# Side-chain substitutions in a minibinder against a PTS EIIA domain

A loop histidine, set among aliphatic side chains and a second, helical histidine, distinguishes this site on the PTS EIIA type-2 domain of the multiphosphoryl transfer protein from Haemophilus influenzae. Binding was never measured, and all structures and outcomes described here were computed.

Target sequence: LELSESNIHLNANAIDKQQAIEMAVSALVQAGNVENGYLQGMLARELQTSTFLGNGIAIPHGTLDTRLMVKKTGVQVFQFPQGIEWGEGNIAYVVIGIAARSDEHLSLLRQLTHVLSDEDTAAKLAKITDVAEFCAILMGE

Starting sequence of the 63-residue minibinder: EIIEVKVKLEDLEDVFDFKYNFKASQLEEEENYFLPVRYKGRPAIGLFIKRDGIVTVYVAEIN

A model of the two together, with the target as the first chain:
């Protein structure tokens, strides 16, 4: 998994989980990762079971039916300093919208263990104003 | 390190402790699920994929 500063959106605001997912898909479309129809897949996947990963981090992604809409593997990361309700009392401060072909899911899995290894990571990420610092911490510096 | 574990669907909740309110019945065929779990008592993230009553889990231990 490679993150660049162009895939990170600091100081974002959304009124709820649905709007946060809409923002993530819009960024994925603008970056050329997915076709416009991918939104319905990400919303449908979230309804199946929550994509909250723990430690203030959520990882919305699409369904099998919309995988063919993935043109290029990529992620779009959003910082929501005020927090977004992600269900069952869980609050997401970092939302990582994922569009991936299957061969890149394992690389993502390894990277996500870095983010979860420090229970304070989401709290740190929620306060950062420098995108390079944000990227470094998310990558497991 | 990522390890691959294959489990019958009916045994899934015996092998993995799910951190959040998740049930094996929620898995849809061939969909990808990143789920925080404990595996053999250790915290991990699993990528769960169900096919024909068998769940393949790629387990990445959280250090």
């Amino acid at each position: 998994l490679e993150l660049s500063e162009s895939n990170i959106h600091l100081n974002a605001n959304a009124i709820d989980k649905q709007q946060a997912i809409e923002m993530a898909v819009s960024a994925l479309v603008q970056a050329g990762n997915v076709e416009n129809g991918y939104l319905q897949g990400m919303l449908a996947r979230e309804l199946q079971t929550s994509t909250f990963l723990g430690n203030g981090i959520a990882i919305p992604h699409g369904t099998l039916d919309t995988r063919l809409m993935v043109k290029k593997t990529g992620v779009q990361v959003f910082q929501f300093p005020q927090g977004i309700e992600w269900g069952e009392g869980n609050i997401a401060y970092v939302v990582i919208g994922i569009a991936a072909r299957s061969d890149e899911h394992l690389s993502l899995l390894r990277q996500l263990t870095h983010v979860l290894s420090d229970e304070d990571t989401a709290a740190k990420l929620a306060k950062i104003t420098d995108v390079a610092e944000f990227c470094a911490i998310l990558m497991g510096e | 390190e990522i390890i691959e574990v294959k489990v019958k669907l009916e045994d899934l909740e015996d092998v993995f402790d799910f951190k959040y309110n998740f049930k094996a019945s929620q898995l849809e065929e061939e969909e990808n699920y990143f789920l925080p779990v404990r595996y053999k008592g250790r915290p991990a993230i699993g990528l769960f994929i169900k096919r024909d009553g068998i769940v393949t889990v790629y387990v990445a231990e959280i250090n």

Each mutant was made from, and compared with, the best design so far, termed the incumbent.

## 1. Pro36Ala

Pro36Ala was predicted to be neutral and was not retained. Alanine, like proline, rested against target Leu53 from the binder's second strand, suggesting that this contact did not require the ring.

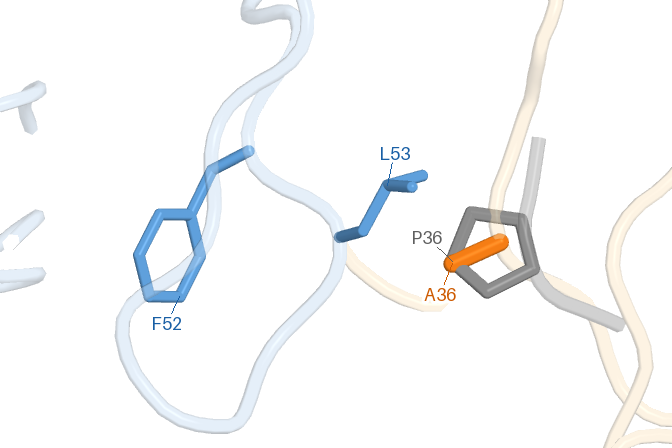
Pro36Ala beside target Phe52 and Leu53, with the old side chain gray, the new one orange and target residues blue. Throughout, dashed lines are the polar contacts of just the one model drawn; the text counts only contacts that most of the models share.

## 2. Asn32Ser/Phe34Trp/Tyr58Val

Asn32Ser/Phe34Trp/Tyr58Val probably scored below the incumbent, which stayed in place. Serine lost the loop asparagine's hydrogen bonds to target Arg45, His61 and His105, whereas tryptophan formed bonds to Arg45 and His105. Valine kept the contact with target Leu106 and added Leu109. This mutant alone could not separate these effects.

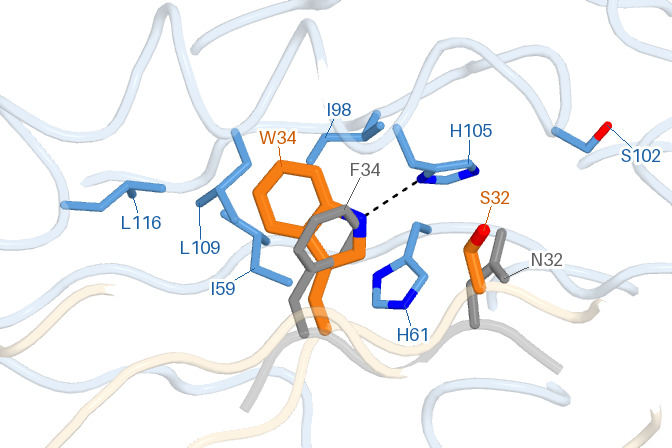
Phe34Trp and Asn32Ser near target Ile59, His61 and His105.

## 3. Phe34Trp

With Phe34Trp alone, the modelled interface improved, and the mutant became the incumbent. Phenylalanine, on the second strand, had touched target Ile59, His61, Leu108, Leu109 and Leu112. Tryptophan gave up Leu112, added Leu53, His105 and Leu116, and hydrogen-bonded to His105 and, through its backbone, Arg45. The larger indole, with its NH donor, plausibly suited a hydrophobic surface bordered by histidines.

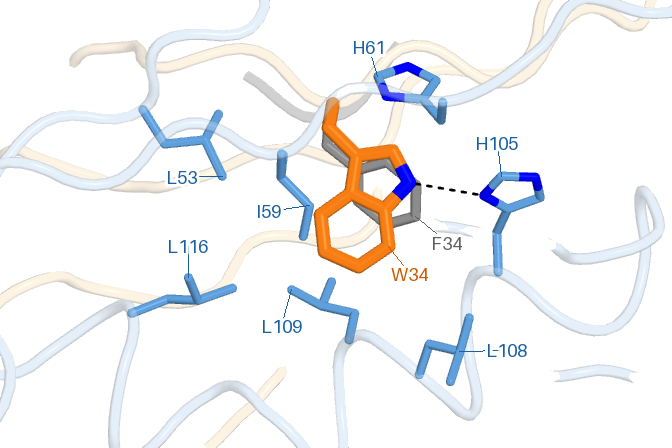
Phe34Trp among target Leu53, Ile59, His61, His105 and Leu109.

## 4. Glu1Gln/Asn32Ile/Trp34Leu

Glu1Gln/Asn32Ile/Trp34Leu was predicted to be harmful and was discarded. Leucine retained only target Ile59 and Leu109 among the tryptophan's partners, a plausible source of the decline. Isoleucine still touched target His105 and added a backbone hydrogen bond to His61, while binder position 1 remained without steady contact.

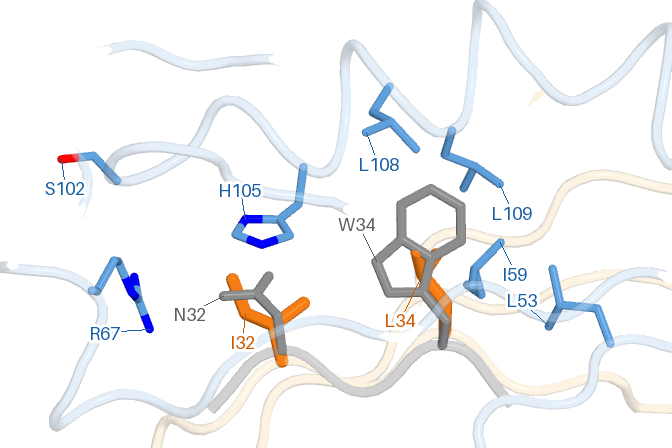
Trp34Leu and Asn32Ile near target Ile59, His105 and Leu109.

## 5. Glu31Met/Trp34Asn/Leu35Ile

Glu31Met/Trp34Asn/Leu35Ile scored far below the incumbent and was dropped. The binder could not be placed reliably, so its new contacts were unknown. A small polar asparagine may have suited the tryptophan's hydrophobic surroundings poorly, but the glutamate bonded to target Leu64 and a peripheral binder leucine were replaced too.

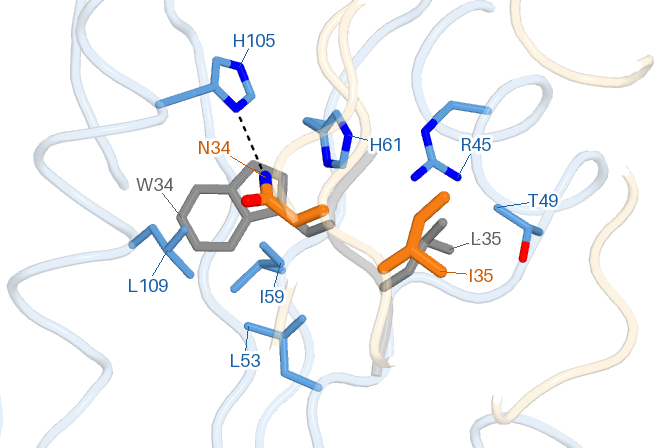
Trp34Asn and Leu35Ile with target Arg45, Leu53 and His61.

## 6. Arg38Ile/Ala60Val/Glu61Leu

Arg38Ile/Ala60Val/Glu61Leu was predicted to be beneficial, and all three mutations were carried forward. On the fourth strand, alanine had only grazed target Leu109 and Thr113, whereas valine settled against both and Ser117. Binder position 38 still made no steady contact, and position 61 only brushed Ser117. Fuller packing by valine was a reasonable explanation, although it was never isolated.

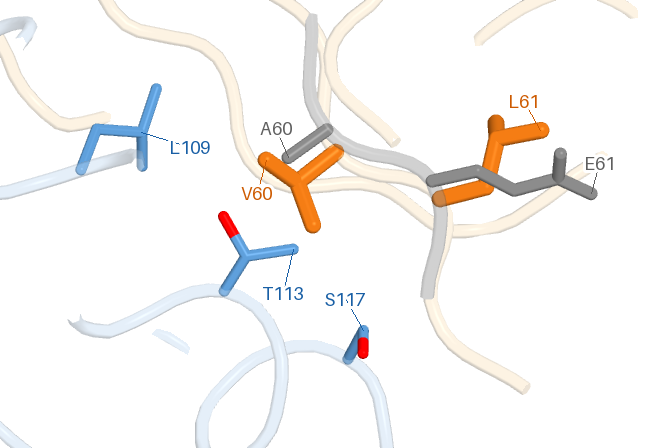
Ala60Val and Glu61Leu beside target Leu109, Thr113 and Ser117.

## 7. Trp34Pro

Trp34Pro scored about level with the incumbent, so tryptophan stayed. Proline touched target Ile59, His61 and Leu109 but lost the other contacts, including the hydrogen bonds to Arg45 and His105. The contacts did not explain this tolerance.

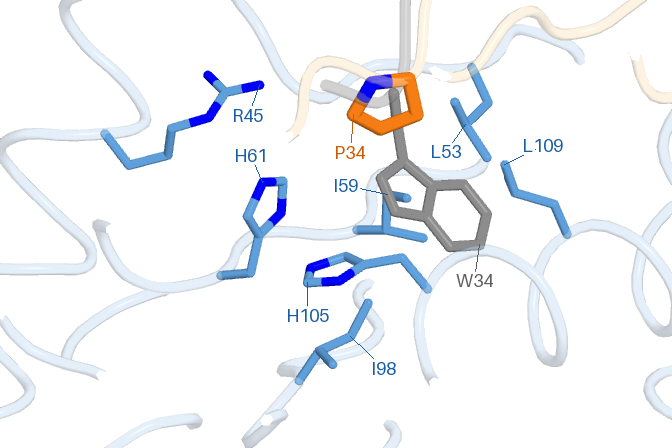
Trp34Pro among target Arg45, Ile59, His61, His105 and Leu109.

## 8. Trp34Leu

Under Trp34Leu, the modelled interface deteriorated sharply, and the incumbent stood. Leucine made backbone hydrogen bonds to target Arg45 and His61, but lay against only Ile59 and Leu109 and lost the His105 bond. Since proline had also shed contacts without penalty, those losses could not fully account for the decline.

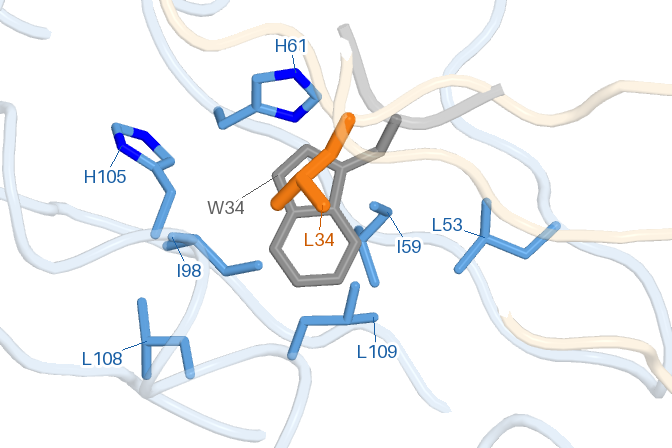
Trp34Leu among target Ile59, His61, His105 and Leu109.

## 9. Tyr20Asn/Asn32Pro/Asp52Gly

The loop mutations Tyr20Asn/Asn32Pro/Asp52Gly were predicted to be harmless together but were not adopted. Tyrosine had hydrogen-bonded to target Asn90, and its replacement bonded to Glu88 instead. Proline stayed against target His105 without the former bond to Ser102, and binder position 52 remained out of steady contact.

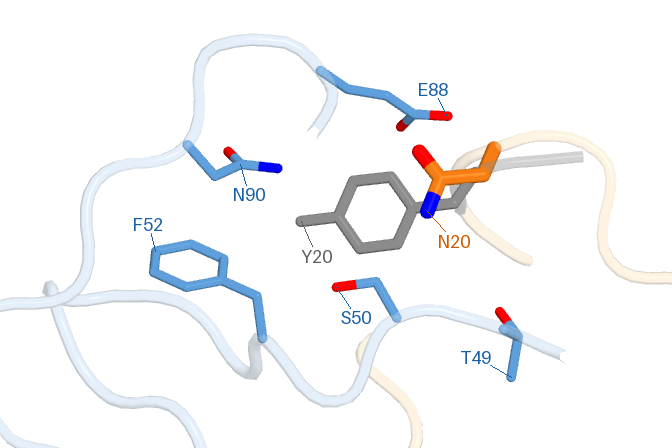
Tyr20Asn near target Ser50, Glu88 and Asn90.

## 10. Ile2His

Ile2His scored below the incumbent and was rejected. Near the binder's N-terminus, isoleucine had lain against target Leu109 and Arg110, while histidine reached only Leu106. An aliphatic group probably matched the leucine and the arginine's hydrocarbon stem better than a polar ring did.

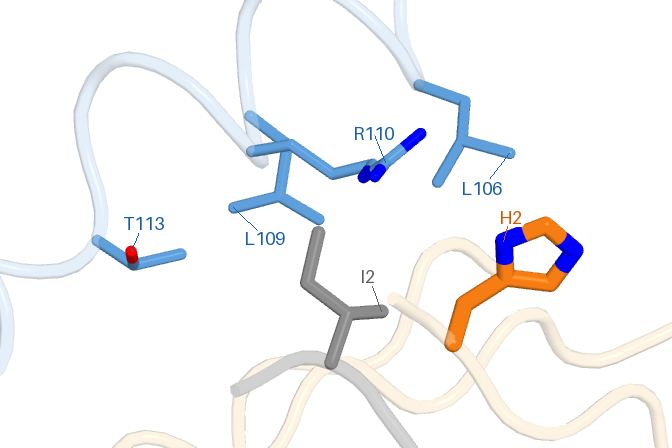
Ile2His beside target Leu106, Leu109 and Arg110.

## 11. Ile2Glu/Asn32His/Tyr58Val

Ile2Glu/Asn32His/Tyr58Val was predicted to be strongly deleterious and was set aside. Glutamate formed a salt bridge with target Arg110, and histidine hydrogen-bonded to target Arg67 and His105, but valine lost the tyrosine's contact with Leu106. The pose shifted, and binder Trp34 lost its hydrogen bonds and its contact with target His61. The new polar interactions apparently could not compensate.

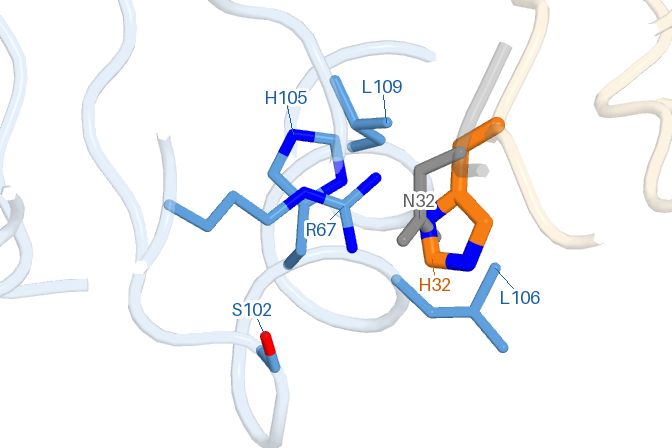
Asn32His near target Arg67, His105 and Leu106.

## 12. Phe22Ser/Glu31Ile/Leu47Val

With Phe22Ser/Glu31Ile/Leu47Val, the modelled interface deteriorated, leaving the incumbent unchanged. Serine exchanged packing against target Thr49 for a hydrogen bond. Isoleucine lost target Thr63 and the bond to the Leu64 backbone, which its hydrocarbon side chain could not make. On the third strand, the shorter valine kept target Leu109 but lost His105 and Leu106. Any of these could have contributed.

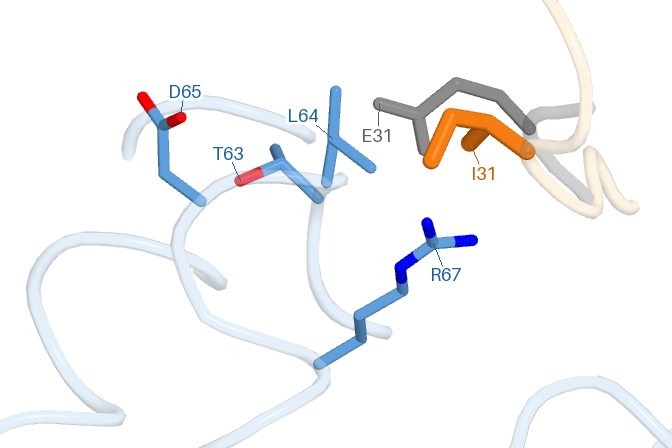
Glu31Ile beside target Thr63, Leu64 and Arg67.

## 13. Glu28Val/Glu29Tyr/Trp34Val

Glu28Val/Glu29Tyr/Trp34Val was predicted to be neutral and was not kept. Both loop glutamates had been marginal to the interface. In a shifted pose, binder Val28 made no steady contact, the new tyrosine met target Gln48, and binder Val34 retained only target Ile59 and Leu109. The rearrangement may have offset the missing indole.

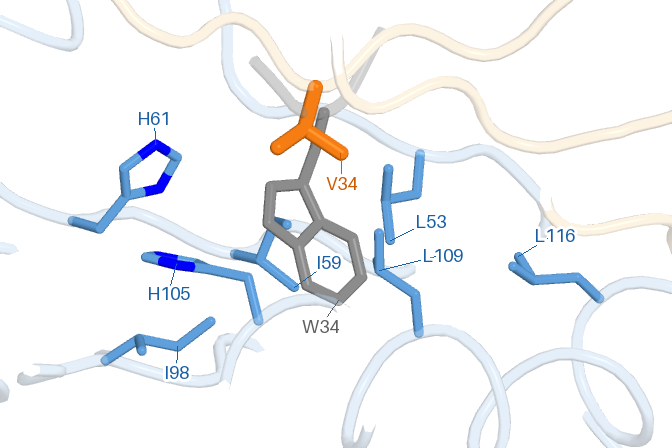
Trp34Val among target Ile59, His61 and Leu109.

## 14. Tyr20Arg/Pro36Tyr/Val60Tyr

Tyr20Arg/Pro36Tyr/Val60Tyr scored on a par with the incumbent and did not replace it. Arginine bonded to the backbone of target Ser50 and Phe52 instead of to Asn90. Binder Tyr36 added hydrogen bonds to target Asn55 and Leu116, but binder Tyr60 lost target Leu109, and the tryptophan lost target Leu53. Gains and losses may have cancelled.

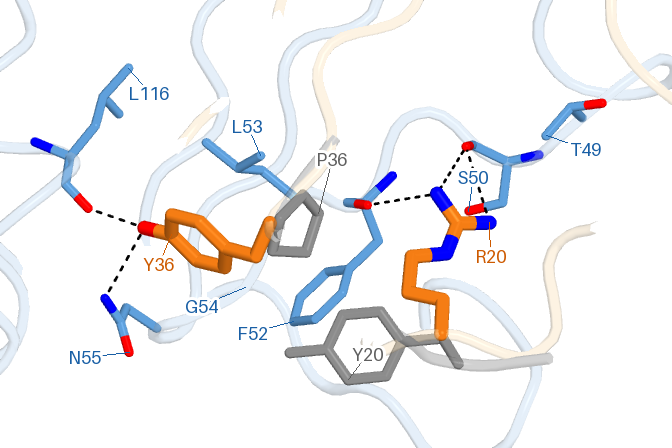
Tyr20Arg and Pro36Tyr near target Ser50, Phe52 and Asn55, with the old binder laid onto the new pose.

## 15. Asn32Pro/Pro36Ala/Ile62Leu

Asn32Pro/Pro36Ala/Ile62Leu was predicted to be helpful and became the incumbent. The new proline kept target His105 but lost the Ser102 bond, alanine only skimmed target Leu53, and leucine was as peripheral as isoleucine had been. These contacts did not explain the gain. Proline may have stiffened the loop, although it had also appeared in a neutral mutant.

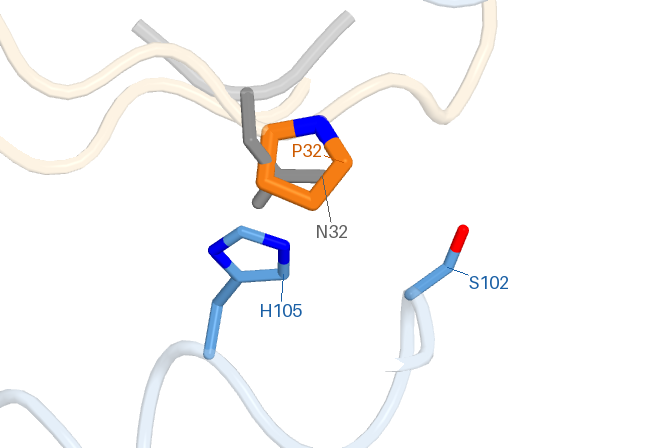
Asn32Pro beside target Ser102 and His105.

## 16. Glu1Gln

Glu1Gln scored slightly above the incumbent and was carried forward. The mutation removed a negative charge at the binder's N-terminus, but both residues merely grazed target Thr113, so the contacts offered no explanation.

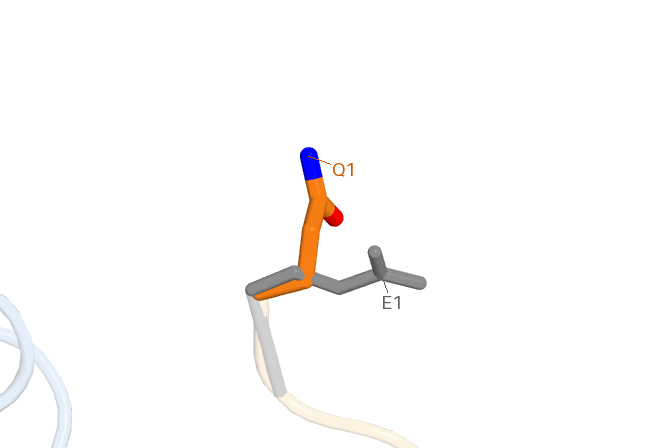
Glu1Gln, with no target residue close enough to be drawn.

## 17. Tyr20Asn

Tyr20Asn left the modelled interface about as good as before, and tyrosine was retained. Contacts with target Ser50, Glu88 and Asn90 gave way to a hydrogen bond with Thr49, suggesting that this binder loop could use alternative polar partners.

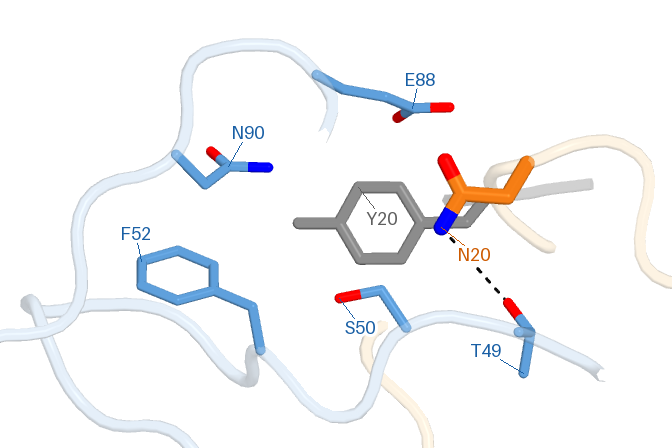
Tyr20Asn near target Thr49, Ser50, Glu88 and Asn90.

## 18. Glu31Tyr/Leu47Val/Tyr58Leu

Glu31Tyr/Leu47Val/Tyr58Leu was predicted to be very harmful and was discarded. The new tyrosine bonded to the backbone of target Gly62 and Thr63 instead of Leu64, valine lost target His105, and leucine kept target Leu106. Binder Asn63 also lost hydrogen bonds to target Asp118 and Glu119. The tyrosine's broader contacts apparently did not compensate, though no single mutation could be blamed.

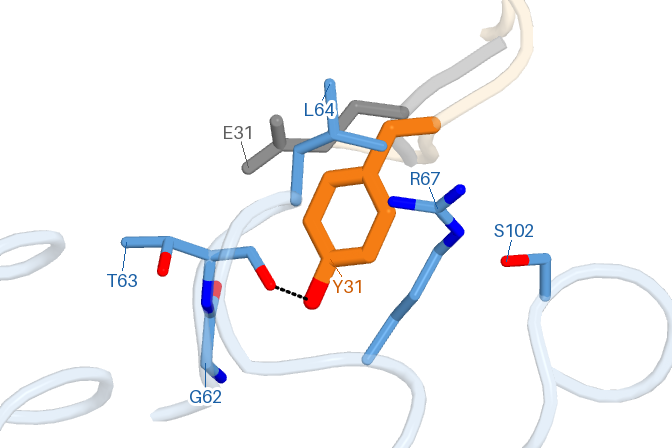
Glu31Tyr beside target Gly62, Thr63, Leu64 and Arg67.

## The final design and the preferences of the site

The best design was mutant 16, which carried Glu1Gln/Asn32Pro/Phe34Trp/Pro36Ala/Arg38Ile/Ala60Val/Glu61Leu/Ile62Leu. It scored far above the starting design, and its interface was predicted with confidence.

Final sequence: QIIEVKVKLEDLEDVFDFKYNFKASQLEEEEPYWLAVIYKGRPAIGLFIKRDGIVTVYVVLLN

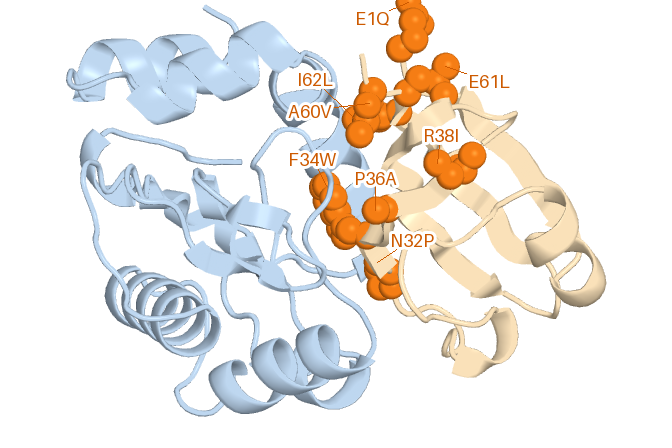
The final complex, with the target pale blue, the binder pale orange and side chains that differ from the start as orange spheres.

The predictions favored tryptophan at binder position 34, where it covered target Leu53, Ile59, His61, Ile98, Leu108 and Leu109 and hydrogen-bonded to His105. It outperformed phenylalanine and, by a wide margin, leucine. Size was not the whole explanation, since proline was tolerated, as was valine in combination.

Around this centre, the favored designs set binder Ile2, Leu47, Tyr58 and Val60 against the target's helical surface from His105 to Ser117, with binder Ile45 against target Leu53 and Leu116. These positions appeared to need hydrophobic side chains, although only position 2 was tested alone. At the edges, binder Glu31 and Asn63 supplied hydrogen bonds to the target backbone. Binder position 32 accommodated proline, while positions 20 and 36 accepted varied side chains.

The predictions argued against leucine at binder position 34 and polar residues at position 2. Every mutant that replaced binder Glu31, Leu47 or Tyr58 also fell, or probably fell, below its incumbent, though always with other mutations present. Overall, they favored preserving the central hydrophobic contacts over adding polar ones at the rim.